# Fitting a minibinder to the helices of an FCD domain

The surface we looked at was a helical patch where alanines, valine, leucine and isoleucine lay among charged side chains. It belonged to an FCD domain-containing protein from Brevibacterium aurantiacum, and a 70-residue minibinder covered it. Every structure and change in binding here was computed, not measured.

The target: MRERLEPLLLRMAMPTHTAESFVEFEASALRVEAATSPGEFLECDHDFHQALMAGATTIRLHDTVDHLWNLTHYYRRQLLAPNGVTRRSRRADIFAEHRMILRAVIDGDVESAEAMLALHIRHTRKLVELYPEVFTHSRAGGPERTC

The starting binder: MKTRYLILKTKKNIVLRAEIIDGDQYLVAPNKDRIKVSSSKKNVYAILIEQYEEVSEEEYDKAAEEALKQ

At the outset, the binder's L27 and V37 both rested on the target's A27 and L30, while its L8 and K11 met the target's I106. Each step altered the working design, meaning the best one so far.

## 1. V15W

After V15W, the interface was plausibly less stable. The binder's V15, on its second strand, had only grazed the target's V23, and with tryptophan there the binder could not be placed reliably. So small a contact hardly explained the loss, though the bulky ring may have disturbed its neighbours. We kept valine.

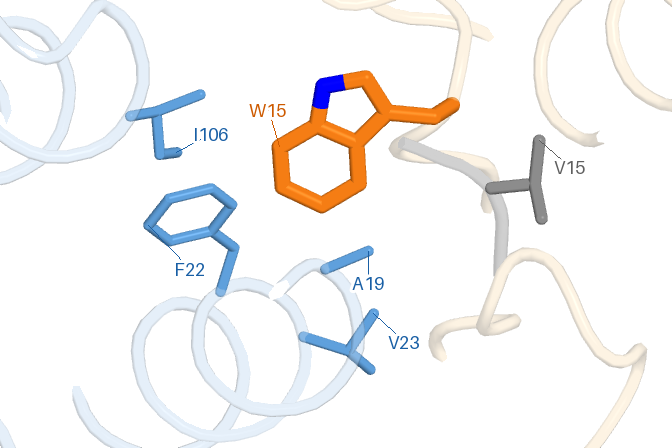
V15W near the target's A19, F22, V23 and I106, with the old side chain gray, the new one orange and target residues blue. In every panel, a dashed line is a polar contact in that particular model; the text counts only contacts that most of the models share.

## 2. K42H

For K42H, the model returned essentially unaltered binding. This loop lysine had just brushed the target's E33, whereas histidine lay against A34. The new contact brought no clear benefit, and lysine stayed.

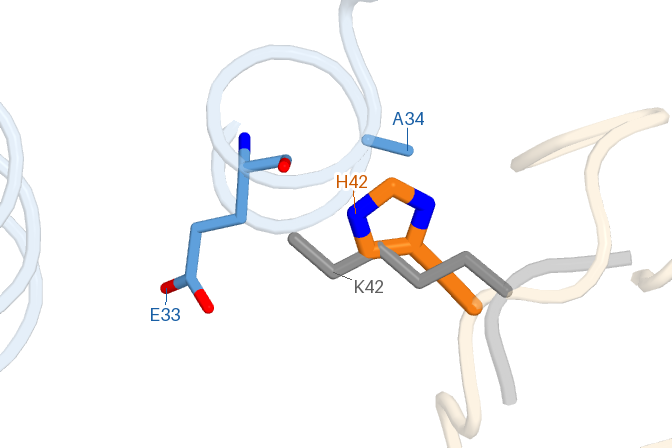
K42H beside the target's E33 and A34.

## 3. V37D

Checked in silico, V37D looked like a severe downgrade. Valine on the binder's fourth strand had nestled against the target's A27 and L30, and aspartate left no dependable pose. Burying a charge against nonpolar groups costs it its water, which probably explained the result. We dropped it.

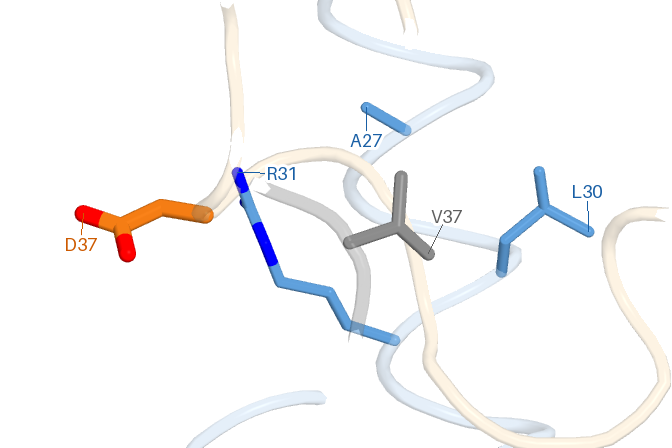
V37D laid onto the earlier pose, by the target's A27, L30 and R31.

## 4. L8P and Y52F

In the modelled complex, the variant with L8P and Y52F bound far less favorably than the working design. The binder's L8 had touched the target's I106, and its Y52 had touched E26. Now the placement was uncertain. Proline can break a strand and phenylalanine lacks tyrosine's hydroxyl, so either could have been responsible. Neither was kept.

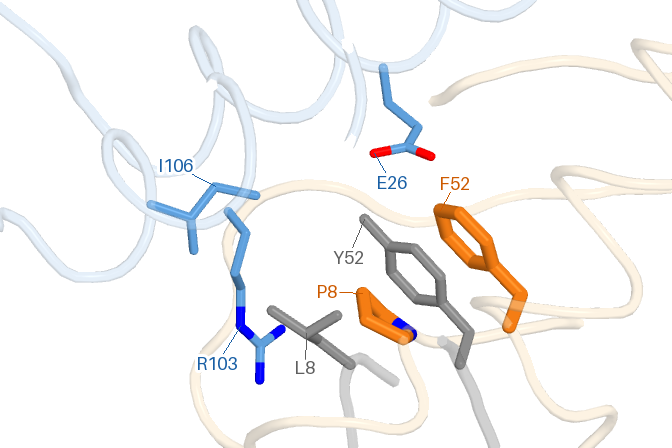
L8P and Y52F laid onto the earlier pose, with the target's E26, R103 and I106.

## 5. K11R

With K11R, the predicted grip stayed about as it was. Like lysine, arginine in this loop donated a hydrogen bond to the backbone of the target's I106. It also leaned on that residue, while the binder's L48 lost touch with E26. Either positive side chain seemed to serve, and we retained lysine.

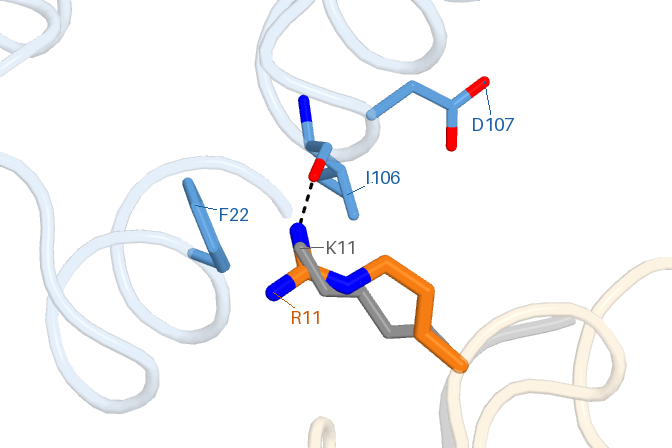
K11R near the target's F22, I106 and D107.

## 6. L27R

The interface after L27R was plausibly much less stable. Leucine on the binder's third strand had covered the target's E26, A27 and L30, and arginine gave no trustworthy arrangement. Even with a glutamate nearby, this spot apparently called for a nonpolar side chain. Leucine remained.

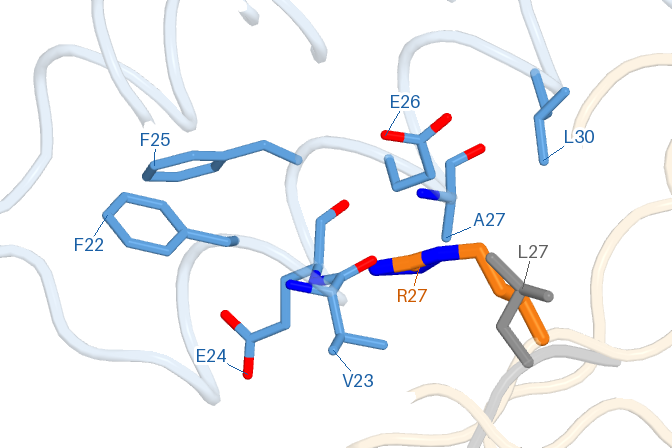
L27R laid onto the earlier pose, along the target's F22 to A27 and L30.

## 7. V28M and I47N

Given V28M and I47N together, the model reported badly impaired binding. The binder's V28 had scarcely reached the target's V23, but I47, on the binder's helix, had pressed against L30 and R99. The variant had no clear pose. Putting polar asparagine by L30 was the likelier culprit, although the pair could not be separated, and both were discarded.

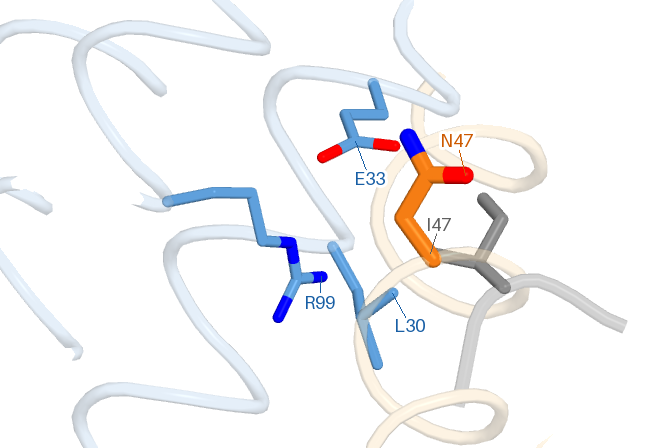
I47N laid onto the earlier pose, by the target's L30, E33 and R99.

## 8. V37E

V37E looked like a downgrade in the calculation. Again valine's fit against the target's A27 and L30 gave way to an uncertain placement. Glutamate did less harm than aspartate, perhaps because its longer chain could carry the charge farther out, but neither acid replaced valine.

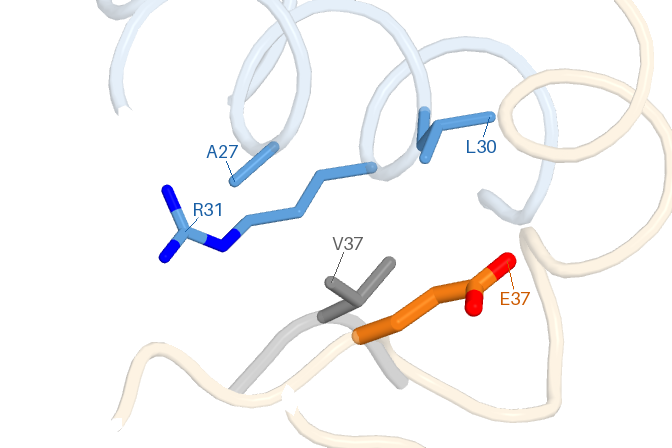
V37E laid onto the earlier pose, by the target's A27, L30 and R31.

## 9. L27A

The L27A variant was computed to bind less favorably than the working design, so we set it aside. Alanine was probably too short to cover the target's E26, A27 and L30 as leucine had, and no convincing pose emerged. Taken with the arginine result, this suggested that the position needed both nonpolar character and enough bulk.

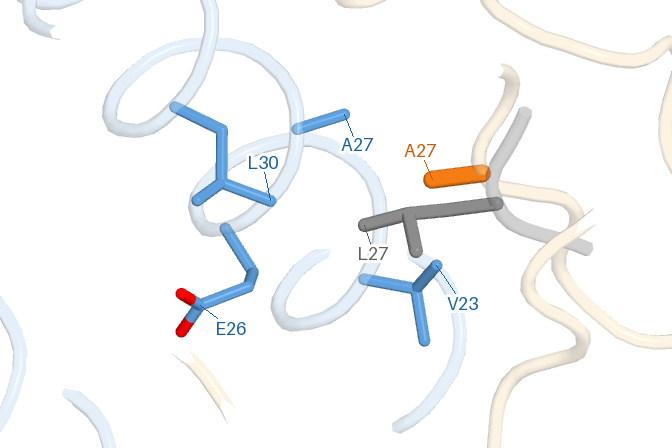
L27A near the target's V23, E26, A27 and L30.

## 10. L8Y

We made the replacement L8Y, and the predicted grip tightened. Tyrosine on the first strand lay against the target's I106, as leucine had. Elsewhere, the binder's K11 gained contact with D107 and its K42 with E33, while its L48 lost E26. The broader ring may have seated the binder better, and Y8 entered the working design.

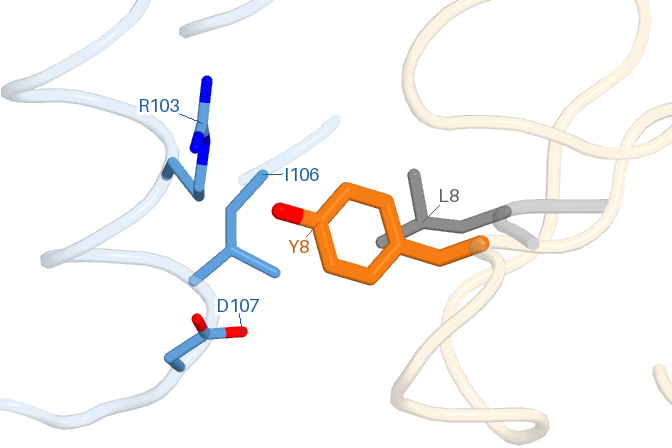
L8Y beside the target's R103, I106 and D107.

## 11. K11M

After K11M, the interface was plausibly far less stable. Lysine had hydrogen-bonded to the backbone of the target's I106 and rested on D107, and without it the pose became unreliable. Methionine has similar reach but no positively charged donor, the feature that lysine and arginine shared and that probably mattered. We kept K11.

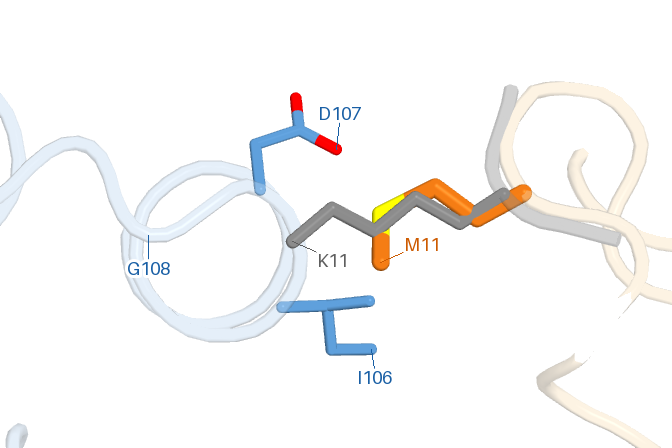
K11M near the target's I106, D107 and G108.

## 12. L16F and K36R

For L16F with K36R, the model showed binding much as before. Phenylalanine took over leucine's contact with the target's V23. Arginine preserved the hydrogen bond to R31, as one would expect of a bond made through the backbone. The binder's L27 gained V23 and its L48 regained E26, but its A29 lost E20. Neither replacement was carried forward.

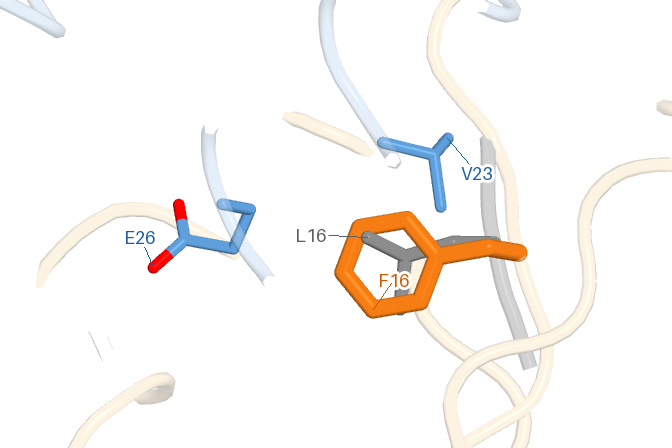
L16F beside the target's V23 and E26.

## 13. A29Y and V37D

In silico, A29Y with V37D looked like a major downgrade. The binder's loop residue A29 had sat against the target's E20 and V23, and its V37 against A27 and L30. No reliable pose remained. V37D alone had been very damaging, so we learned little about the tyrosine, and we dropped both.

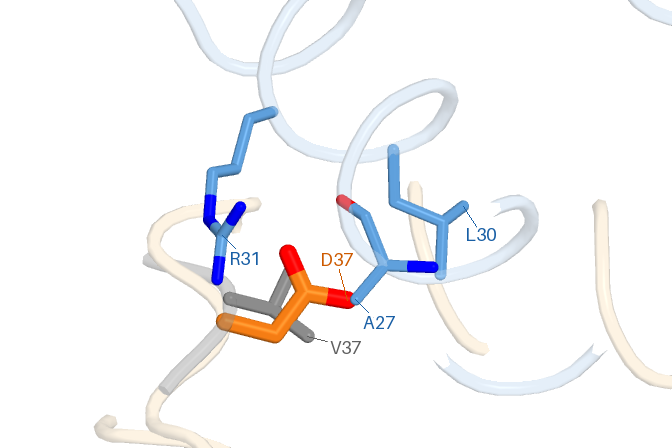
V37D laid onto the earlier pose, with the target's A27, L30 and R31.

## 14. K42L

In the modelled complex, the K42L variant bound more favorably than the working design. By then lysine had a salt bridge to the target's E33 and a hydrogen bond to its backbone. Leucine gave up both and settled against E33 and A34. Exposed salt bridges often contribute little, and nonpolar cover was apparently worth more here, since the more polar histidine had reached A34 without a gain. We adopted L42.

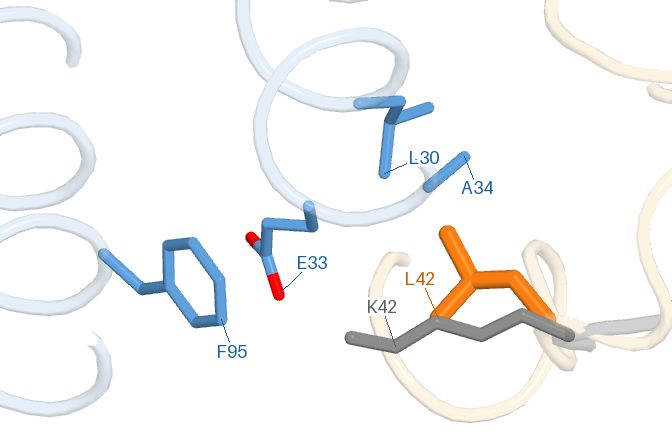
K42L near the target's L30, E33, A34 and F95.

## 15. I35L and Q51D

With I35L and Q51D, the predicted grip tightened. On the fourth strand, leucine kept isoleucine's contacts with the target's E24 and A27 and added V23. On the binder's helix, glutamine had only skimmed E26, R99 and R103, whereas aspartate formed salt bridges with both arginines. The binder's I47 also picked up contact with R99. Wider packing and paired charges could each have helped, and both replacements joined the working design.

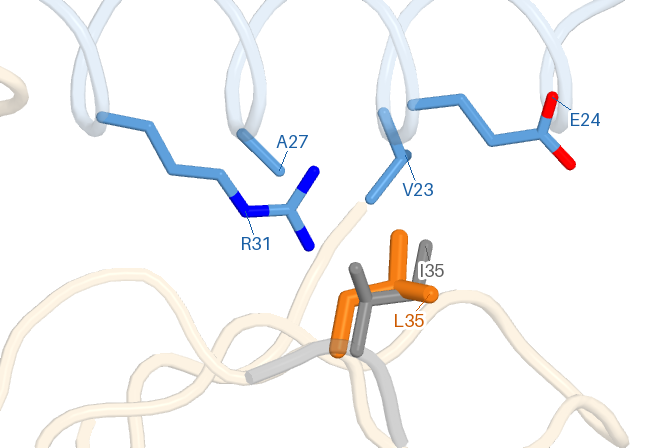
I35L beside the target's V23, E24, A27 and R31.

## 16. Y52W

The interface after Y52W was plausibly much less stable. Tyrosine on the fifth strand had rested on the target's E26 and hydrogen-bonded to it. With tryptophan the pose shifted, and the ring only grazed A115. The binder's I47 and D51 lost their contact and salt bridge with R99. The larger ring, lacking the hydroxyl, probably could not fit the same way, so tyrosine stayed.

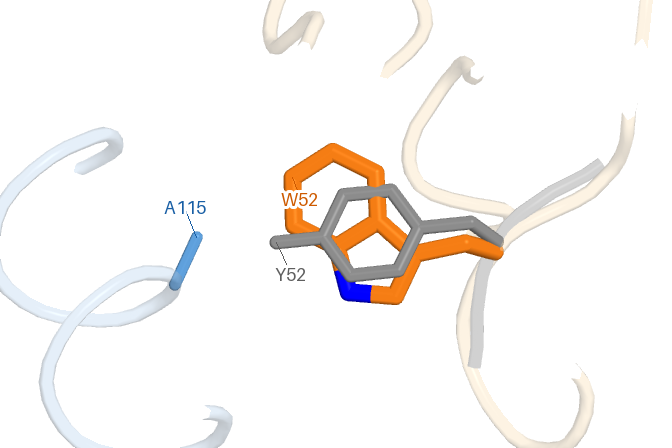
Y52W near the target's A115, with the old binder laid onto the new pose.

## 17. I14V and E50L

For I14V with E50L, the model gave roughly unchanged binding. Valine on the second strand kept the target's F22 but no longer reached I106. Leucine on the helix gave up glutamate's salt bridge to R103, and the binder's K11 lost touch with D107. The contacts did not explain why these losses cost so little. We kept neither replacement.

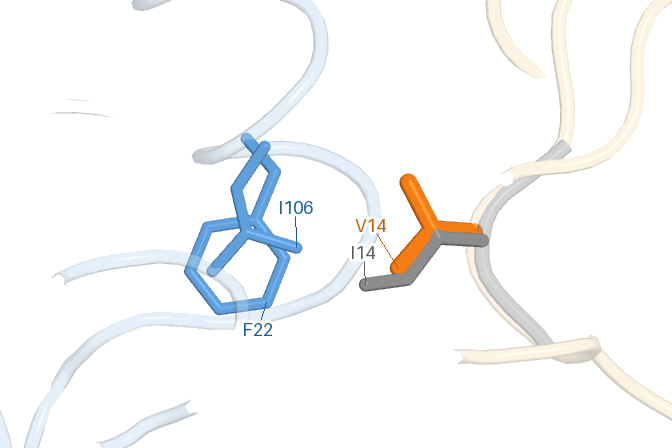
I14V beside the target's F22 and I106.

## What this target wanted from a binder

The best design carried L8Y, I35L, K42L and Q51D. It was predicted to bind far better than the start, with a confidently modelled interface.

Its sequence: MKTRYLIYKTKKNIVLRAEIIDGDQYLVAPNKDRLKVSSSKLNVYAILIEDYEEVSEEEYDKAAEEALKQ

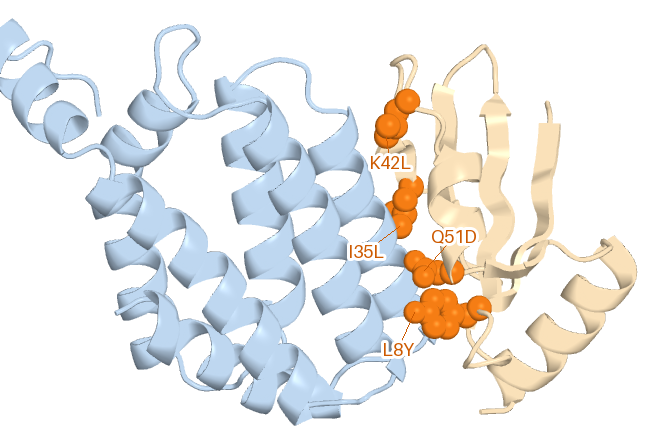
The whole final complex, with the target pale blue, the binder pale orange and the side chains changed from the start as orange spheres.

The predictions favored a nonpolar centre, with the binder's L27 and V37 over the target's A27 and L30, and probably I47 alongside. They also favored leucine at binder position 42 against the target's E33 and A34.

Around that centre, they favored tyrosine at binder position 8 on the target's I106, lysine or arginine at 11 to reach the I106 backbone, and tyrosine at 52 against E26. Leucine at 35 and aspartate at 51, the latter facing the target's R99 and R103, were supported only as a pair.

They argued against acids at binder position 37, arginine or alanine at 27, methionine at 11, and tryptophan at 15 or 52. In these models, charge belonged where it met a partner, and the patch around the target's L30 was best covered by medium-sized nonpolar side chains.